# Designing a minibinder for a bacterial methyltransferase type 11 domain-containing protein

Target sequence: MMKLIEENITQTLDEIYLIETLNLDNKTILELGCGNASMTKQLATNGSNRKIIACEVDELQHKKNLNLNIENIEFKLNSAQDIKLEDECIDMIFMFKSFHHIPYDLMKKALSEIERVLKPNGLVYISEPLFMGEQNELIAMFHDEQQVRIDAFEHIKEAVESEQFKLFREIFFQTEIVYENFEDFKNKQMNQTYNDHTITKQLEEEIENKFNSFNDGEQTSFMKPFRVDILQKI

Starting binder: MTLEQVAEIMVEVMEEQNGGKQIEIEILNENGEEETISLEKLVKQNPKKAAILILGLLPSFDKEEFLKRFKEKVEQ

Modelled complex:
């Protein structure tokens, strides 16, 4: 039975471990919501004879990605709910922290498009951060994604329960994230919100006090928890 | 030094951290089936994949001991 949250996560990994236990060589791989292509580059270079199609909806990010010039990656300006690819042409799909960004009313359409482009027995790997833990408490003070993460999970669960997909694996893991100091935390986690003035000086002080309450005397580190659902096309 | 030799050193370090016990992982094989394989066997089959998987276990991997052994091997 699928769970939104696992409270006792003991598996601490870099996500690349989970990815590279899959059979990805000699495959055509689709990444939906590739962002700055950080994971895309790893997918492309960590094996052999991999063809990566990497989709992003942000025009500015897409233009930046086109400058990367990585031979086995094709970047496309494309949404998950309207994938401009032929039926049954993809061996494996990855979504890293991107499914919950799909508008609620389009999540079902996105799963239908994922199913359509996957080959028979193809897999989709959906990785989502959990709304739990100390880093999440800090982030939630200025960026609360609880409901969109619940919505994403409920759509994925419904796709399995309705037998649109088979649940191949459900994995919970955590990864360590380290901040040198509060300025480092601001630069990595608060830049967009900070620049658009949604964080007041008072709120920033509250966030800093909370951040510092987790300090161990040298630097501040957190375990950031994730769920991974690997679904298989029937 | 070959990639296989580098990966062998990595596995030695990981297994010592594991109380001298062999480390087994689950992977998907060429037929898309789940297979349990030891890191020692994986190094021989695909040393690049073995190295990447070990690096993905960063909290468990003793980089200092690895570097010590790597430097000793290079200097032989």
């Amino acid at each position: 039975m699928m769970k939104l949250i696992e409270e006792n996560i003991t598996q601490t990994l870099d996500e690349i471990y989970l990815i590279e236990t899959l059979n990805l060589d000699n495959k055509t791989i689709l990444e939906l919501g590739c962002g700055n292509a950080s994971m895309t580059k790893q997918l492309a270079t960590n094996g052999s004879n991999r063809k990566i199609i990497a989709c992003e909806v942000d025009e500015l990010q897409h233009k930046k990605n086109l400058n990367l010039n990585i031979e086995n990656i094709e970047f496309k300006l494309n949404s998950a709910q309207d994938i401009k690819l032929e039926d049954e042409c993809i061996d494996m799909i990855f979504m890293f922290k991107s499914f919950h960004h799909i508008p609620y009313d389009l999540m079902k359409k996105a799963l239908s498009e994922i199913e359509r482009v996957l080959k028979p027995n193809g897999l989709v790997y959906i990785s989502e951060p959990l709304f739990m833990g100390e880093q999440n408490e800090l982030i939630a003070m200025f960026h609360d994604e609880q409901q969109v993460r619940i919505d994403a999970f409920e759509h994925i669960k419904e796709a399995v329960e309705s037998e649109q997909f088979k649940l191949f694996r459900e994995i919970f893991f955590q990864t360590e994230i380290v901040y040198e100091n509060f300025e480092d935390f601001k630069n990595k986690q608060m830049n967009q919100t900070y620049n658009d003035h949604t964080i007041t000086k008072q709120l920033e002080e509250e966030i800093e006090n909370k951040f510092n309450s987790f300090n161990d005397g040298e630097q501040t580190s957190f375990m950031k928890p994730f769920r991974v659902d690997i679904l298989q096309k029937i | 030094m070959t990639l296989e030799q580098v990966a062998e050193i990595m596995v030695e370090v990981m297994e010592e951290q594991n109380g001298g016990k062999q480390i087994e992982i689950e992977i998907l094989n060429e037929n898309g089936e789940e297979e349990t394989i030891s890191l020692e066997k994986l190094v021989k089959q695909n040393p690049k994949k073995a190295a990447i998987l070990i690096l993905g276990l960063l909290p468990s991997f003793d980089k200092e001991e690895f570097l010590k052994r790597f430097k000793e091997k290079v200097e032989q």

Every structure and outcome here reflects how a prediction model sees the interface, and none is a laboratory measurement.

## The binder's third helix and its strands

The first step, K49R in helix 3, leaves computed binding essentially unchanged. The lysine only grazes target E20 and L22, whereas the arginine hydrogen-bonds to the backbone of target E20 and T21 and rests against N23. Such polar contacts may merely replace those with water. The starting design remains the reference.

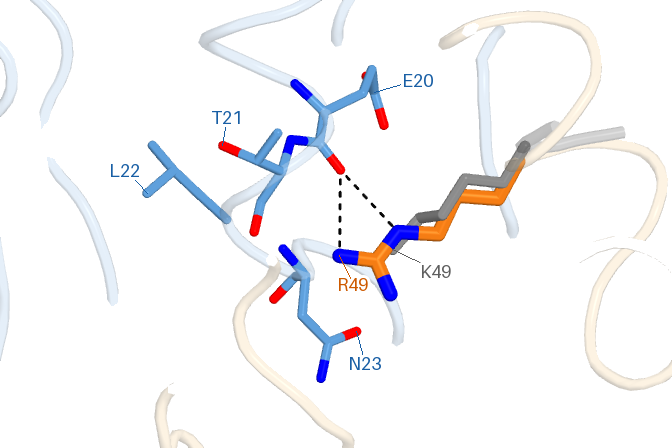
Binder K49R beside target E20, T21, L22 and N23, with the old side chain gray, the new one orange and target residues blue. The close-ups each come from a single predicted structure, whose polar contacts are dashed; the text follows the consensus of the predictions, so the two can differ.

E34M/L57H is predicted to destabilize the complex. In strand 2, methionine trades a salt bridge with target R169 for packing on F168 and R169, while binder E26 takes over the charge pairing. In helix 3, histidine keeps the leucine's contact with target Y17 and adds L13. However, binder I25 leaves Y17, and binder N29 and P59 lose their holds on target N23 and T12. Either substitution could be responsible, and neither is kept.

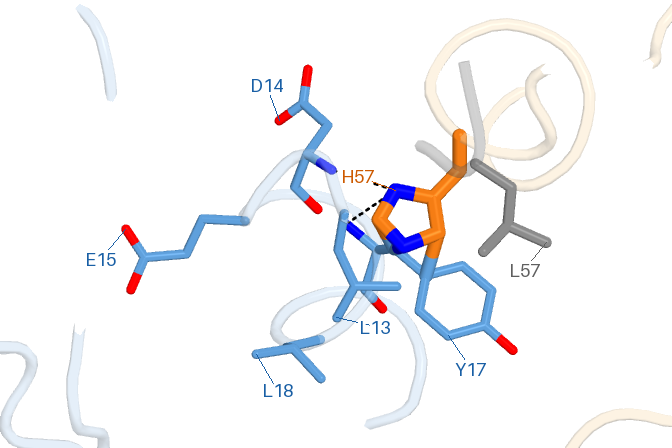
Binder L57H near target L13, D14, E15, Y17 and L18.

With I27L/E34A, computed binding goes up, and this becomes the reference. Leucine in strand 1 lies on target T21 just as isoleucine did. Alanine gives up the salt bridge to target R169, which again pairs with binder E26, and binder K49 forms a salt bridge with target E20, though it also nears the like-charged R50. R169 apparently does not need its partner at position 34, but the gain cannot be assigned to one substitution.

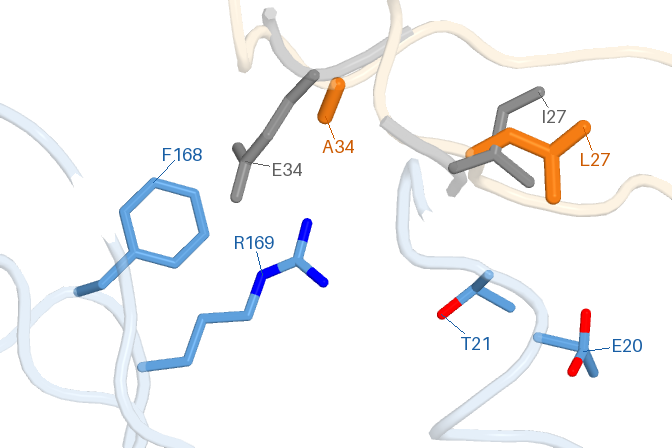
Binder I27L and E34A with target E20, T21, F168 and R169.

G32D, in strand 2, is computed to be favorable and is carried forward. The glycine hardly reaches target F168, but the aspartate packs against it. Elsewhere, the backbone of binder E30 bonds to target N23, binder P59 meets target L13, and binder K63 pairs with target E176. Aspartate is an unusual partner for an aromatic ring, so the benefit may come from settling the nearby loop and the overall fit.

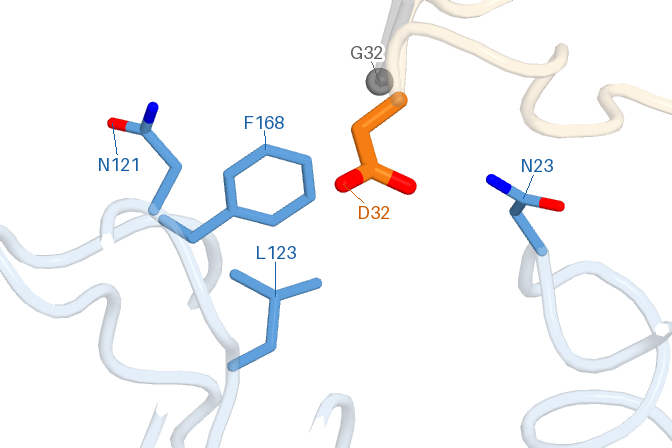
Binder G32D among target N23, N121, L123 and F168.

L27I/I52P is predicted to boost binding further, giving a new reference. Position 27 returns to isoleucine, still on target T21, and proline occupies the same spot against target E20 and N46 as I52 did. Binder K48 moves from target T45 and N46 onto G47, binder L53 packs on target T21, and the salt bridge from binder K49 to target E20 disappears. Proline can bend a helix or help start one, so it may seat helix 3 better, although its effect is not isolated.

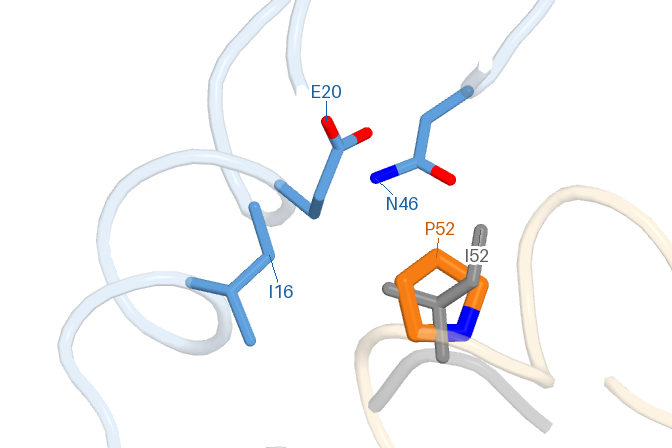
Binder I52P against target I16, E20 and N46.

## The loop between the strands, with helix 3

N29I/L53K makes the binder much less likely to bind, by the model, and is dropped. In the reference, binder N29 bonds through its backbone to target N23, and binder L53 nestles among target Y17, E20 and T21. The variant has no reliable docked arrangement, so there are no new contacts to interpret. Burying a lysine's charge at 53 could be costly, but the substitution at 29 may matter too.

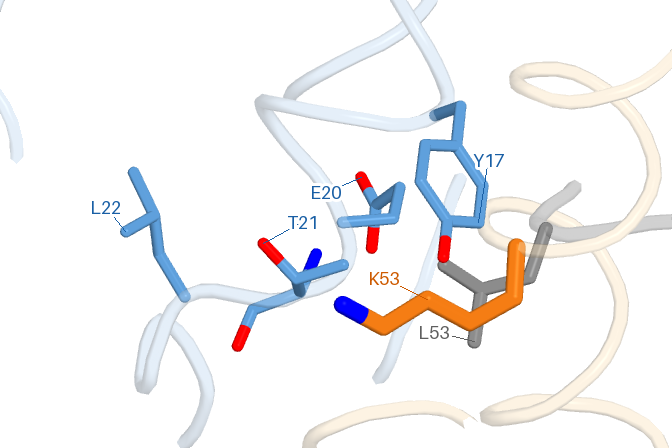
Binder L53K, overlaid on the earlier design's pose, with target Y17, E20, T21 and L22.

For E30P/N31Q, both in the loop, computed binding falls sharply. Proline, which has no backbone NH, loses the glutamate's main-chain bond to target N23 and instead contacts L123 and Q232. Position 31 goes from brushing target N23 to brushing K27 and P120. Binder N29 also lets go of N23, though binder L28 picks it up, and binder I27 and L53 both leave target T21. The reshaped loop seems to pull the binder off that patch.

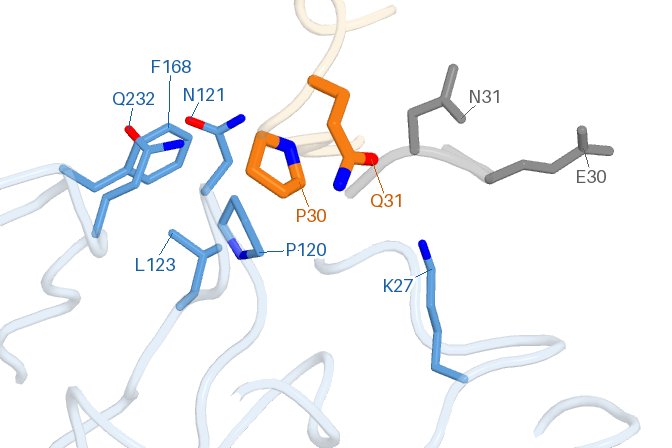
Binder E30P and N31Q, with the old binder overlaid on the new pose, near target K27, P120, N121, L123, F168 and Q232.

E30Q/L57H is also computed to be strongly unfavorable. Glutamine preserves the backbone bond to target N23, and histidine still touches target Y17. Yet binder I25 loses Y17, as it did in the earlier step containing L57H, and binder P59 and S60 detach from target L13 and T12. The repetition suggests that a polar ring at 57 disturbs the packing around Y17, though L57H is never tested alone.

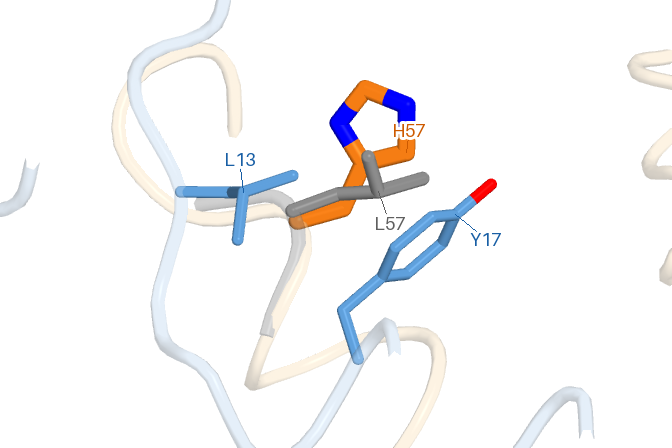
Binder L57H next to target L13 and Y17.

E30D/K48L is predicted to diminish binding greatly. Aspartate retains the backbone bond to target N23. The lysine in helix 3 both packed on target G47 and hydrogen-bonded to its backbone, whereas leucine scarcely reaches it, and binder S60 loses its bond to target T12. A nonpolar side chain is plausibly a poor match for loop backbone, but the shorter acid at 30 may share the cost. The reference stays.

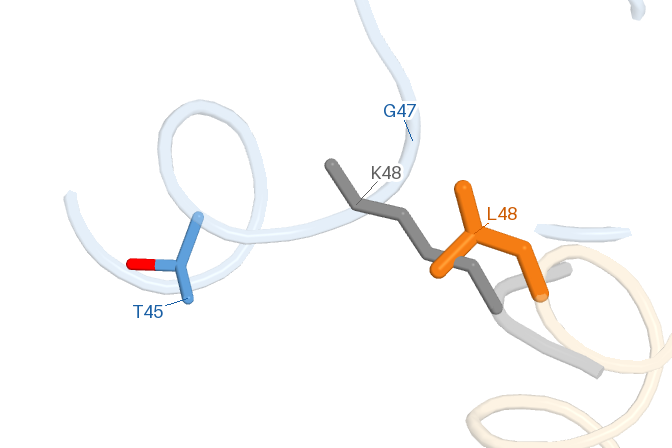
Binder K48L facing target T45 and G47.

## Strand 1

L28F lowers computed binding. The leucine pairs backbone to backbone with target T21 and packs on L22 and F168. Phenylalanine keeps all of this and extends its packing to T21 and R169, so the contacts do not explain the decline. Perhaps fitting a rigid ring here costs more than the added surface returns.

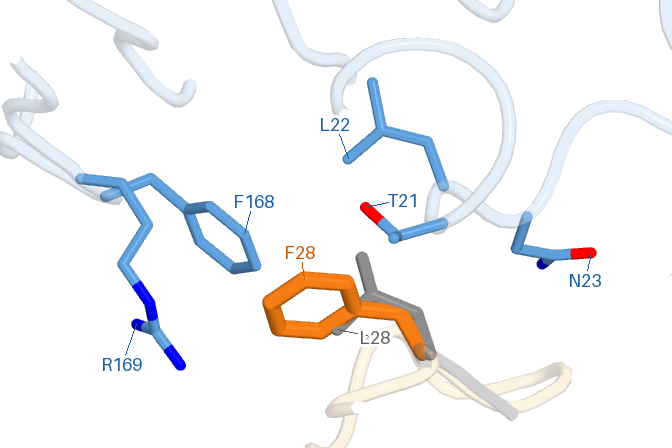
Binder L28F with target T21, L22, N23, F168 and R169.

I25M is predicted to destabilize the complex severely. Both side chains lie on target Y17, but in the variant binder S60 loses its backbone bond to target T12, and binder K49 approaches the like-charged target R50. A new salt bridge from binder D32 to target K27 does not make up the difference. Isoleucine is β-branched and suits a strand, so flexible methionine may brace this site less well.

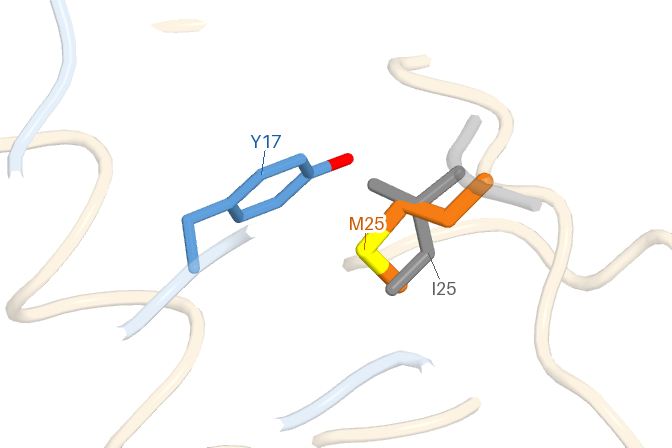
Binder I25M against target Y17.

I25F/N31Q likewise sends computed binding far down. Phenylalanine still packs on target Y17, while glutamine loses the asparagine's faint contact with target N23. Binder S60 again releases target T12, and binder E26 parts from target R169. Together with I25M, this suggests that the shape of residue 25 matters beyond simply touching Y17, although N31Q may contribute.

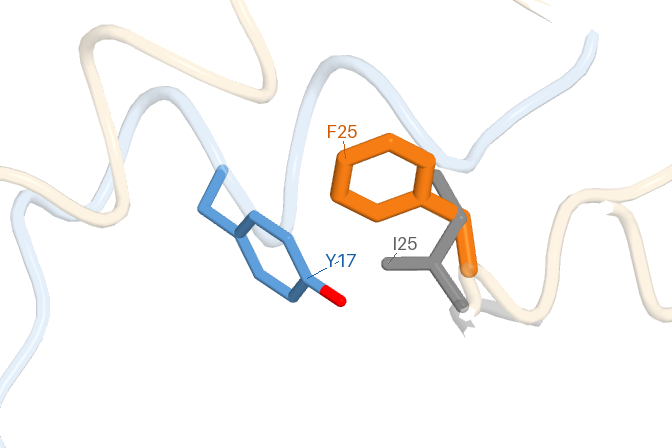
Binder I25F against target Y17.

With L28Y, the binder is about as likely to bind as the reference, by the model. Tyrosine maintains the leucine's backbone pairing with target T21 and its packing on L22 and F168, and adds a hydrogen bond to R169. Since phenylalanine fares worse, the hydroxyl may repay the cost of the ring. Leucine is retained.

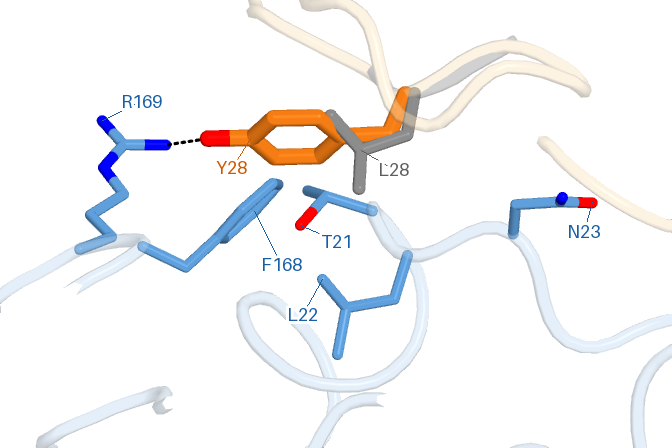
Binder L28Y with target T21, L22, N23, F168 and R169.

## Helices 3 and 4

L53A/K63R is computed to be roughly neutral and is not adopted. Alanine gives up most of the leucine's packing on target Y17, E20 and T21. In helix 4, arginine turns the lysine's now marginal contact with target E176 into a salt bridge. The effects may cancel, or both may be small. Either way, a large side chain at 53 is not indispensable in this combination.

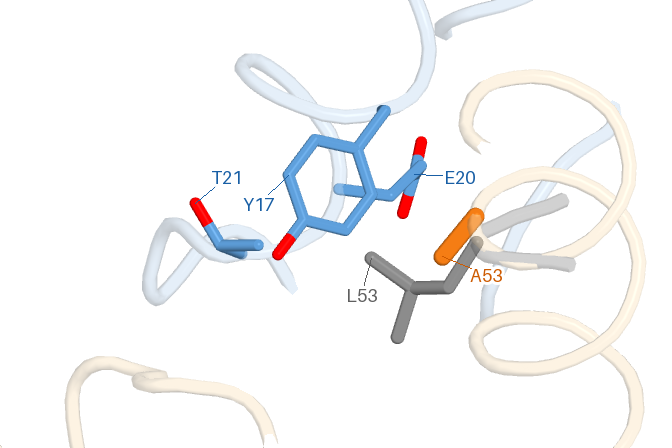
Binder L53A near target Y17, E20 and T21.

E30H/G56F is predicted to diminish binding drastically. Histidine loses the backbone bond to target N23. The glycine in helix 3 paired its backbone with target D14, whereas phenylalanine packs among L13, Y17, L18 and F173 and bonds through its backbone to Q11. The whole binder shifts, separating binder I25 from target Y17, I27 from T21, and breaking the salt bridge between E26 and R169. The ring probably cannot fit where glycine allowed a close approach, though E30H is also in play.

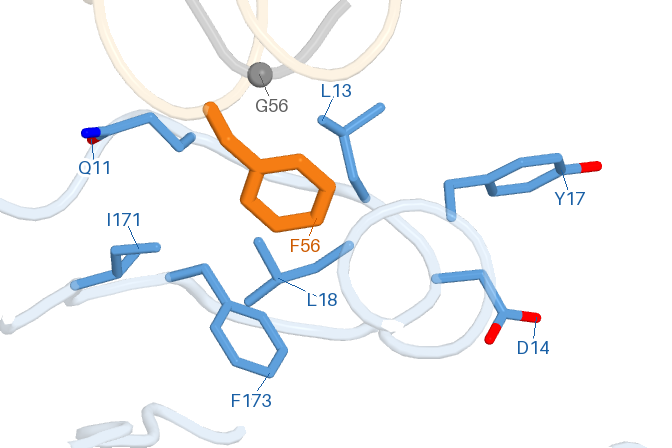
Binder G56F, with the old binder overlaid on the new pose, among target Q11, L13, D14, Y17, L18, I171 and F173.

## What the target asks of a binder

The best design is the reference reached with L27I/I52P. It differs from the start by G32D/E34A/I52P and is far more likely to bind, by the model, with a confidently predicted interface.

Final binder: MTLEQVAEIMVEVMEEQNGGKQIEIEILNENDEAETISLEKLVKQNPKKAAPLILGLLPSFDKEEFLKRFKEKVEQ

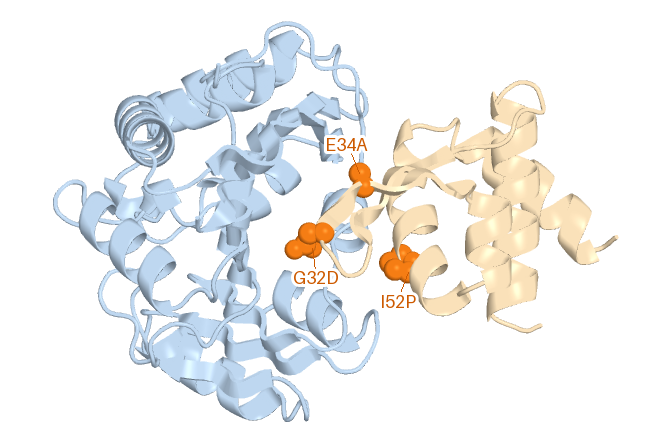
The final complex, with the target pale blue, the binder pale orange and side chains that differ from the start as orange spheres.

The predictions favor aliphatic side chains against the target helix bearing Y17 and T21: isoleucine at binder position 25, isoleucine or leucine at 27, and leucine at 57. Leucine also fits at 53, where alanine is tolerated alongside K63R. Position 28 covers target L22 and F168 and accepts leucine or tyrosine.

Backbone hydrogen bonds run through the modelled interface, from binder L28 to target T21, N29 and E30 to N23, G56 to D14, and S60 to T12. Around them, the predictions favor binder E26 opposite target R169, K48 at target G47, and aspartate at 32. A34 and P52 belong to the best combination, though neither is tested alone.

The clearest things to avoid are methionine at 25 and phenylalanine at 28, each computed to be unfavorable on its own. Paired substitutions also argue for caution with phenylalanine at 25 or 56, histidine at 57, lysine at 53, leucine at 48, and changes to residues 29 through 31. Added contacts often bring no predicted gain here, especially when the existing packing and backbone bonds give way.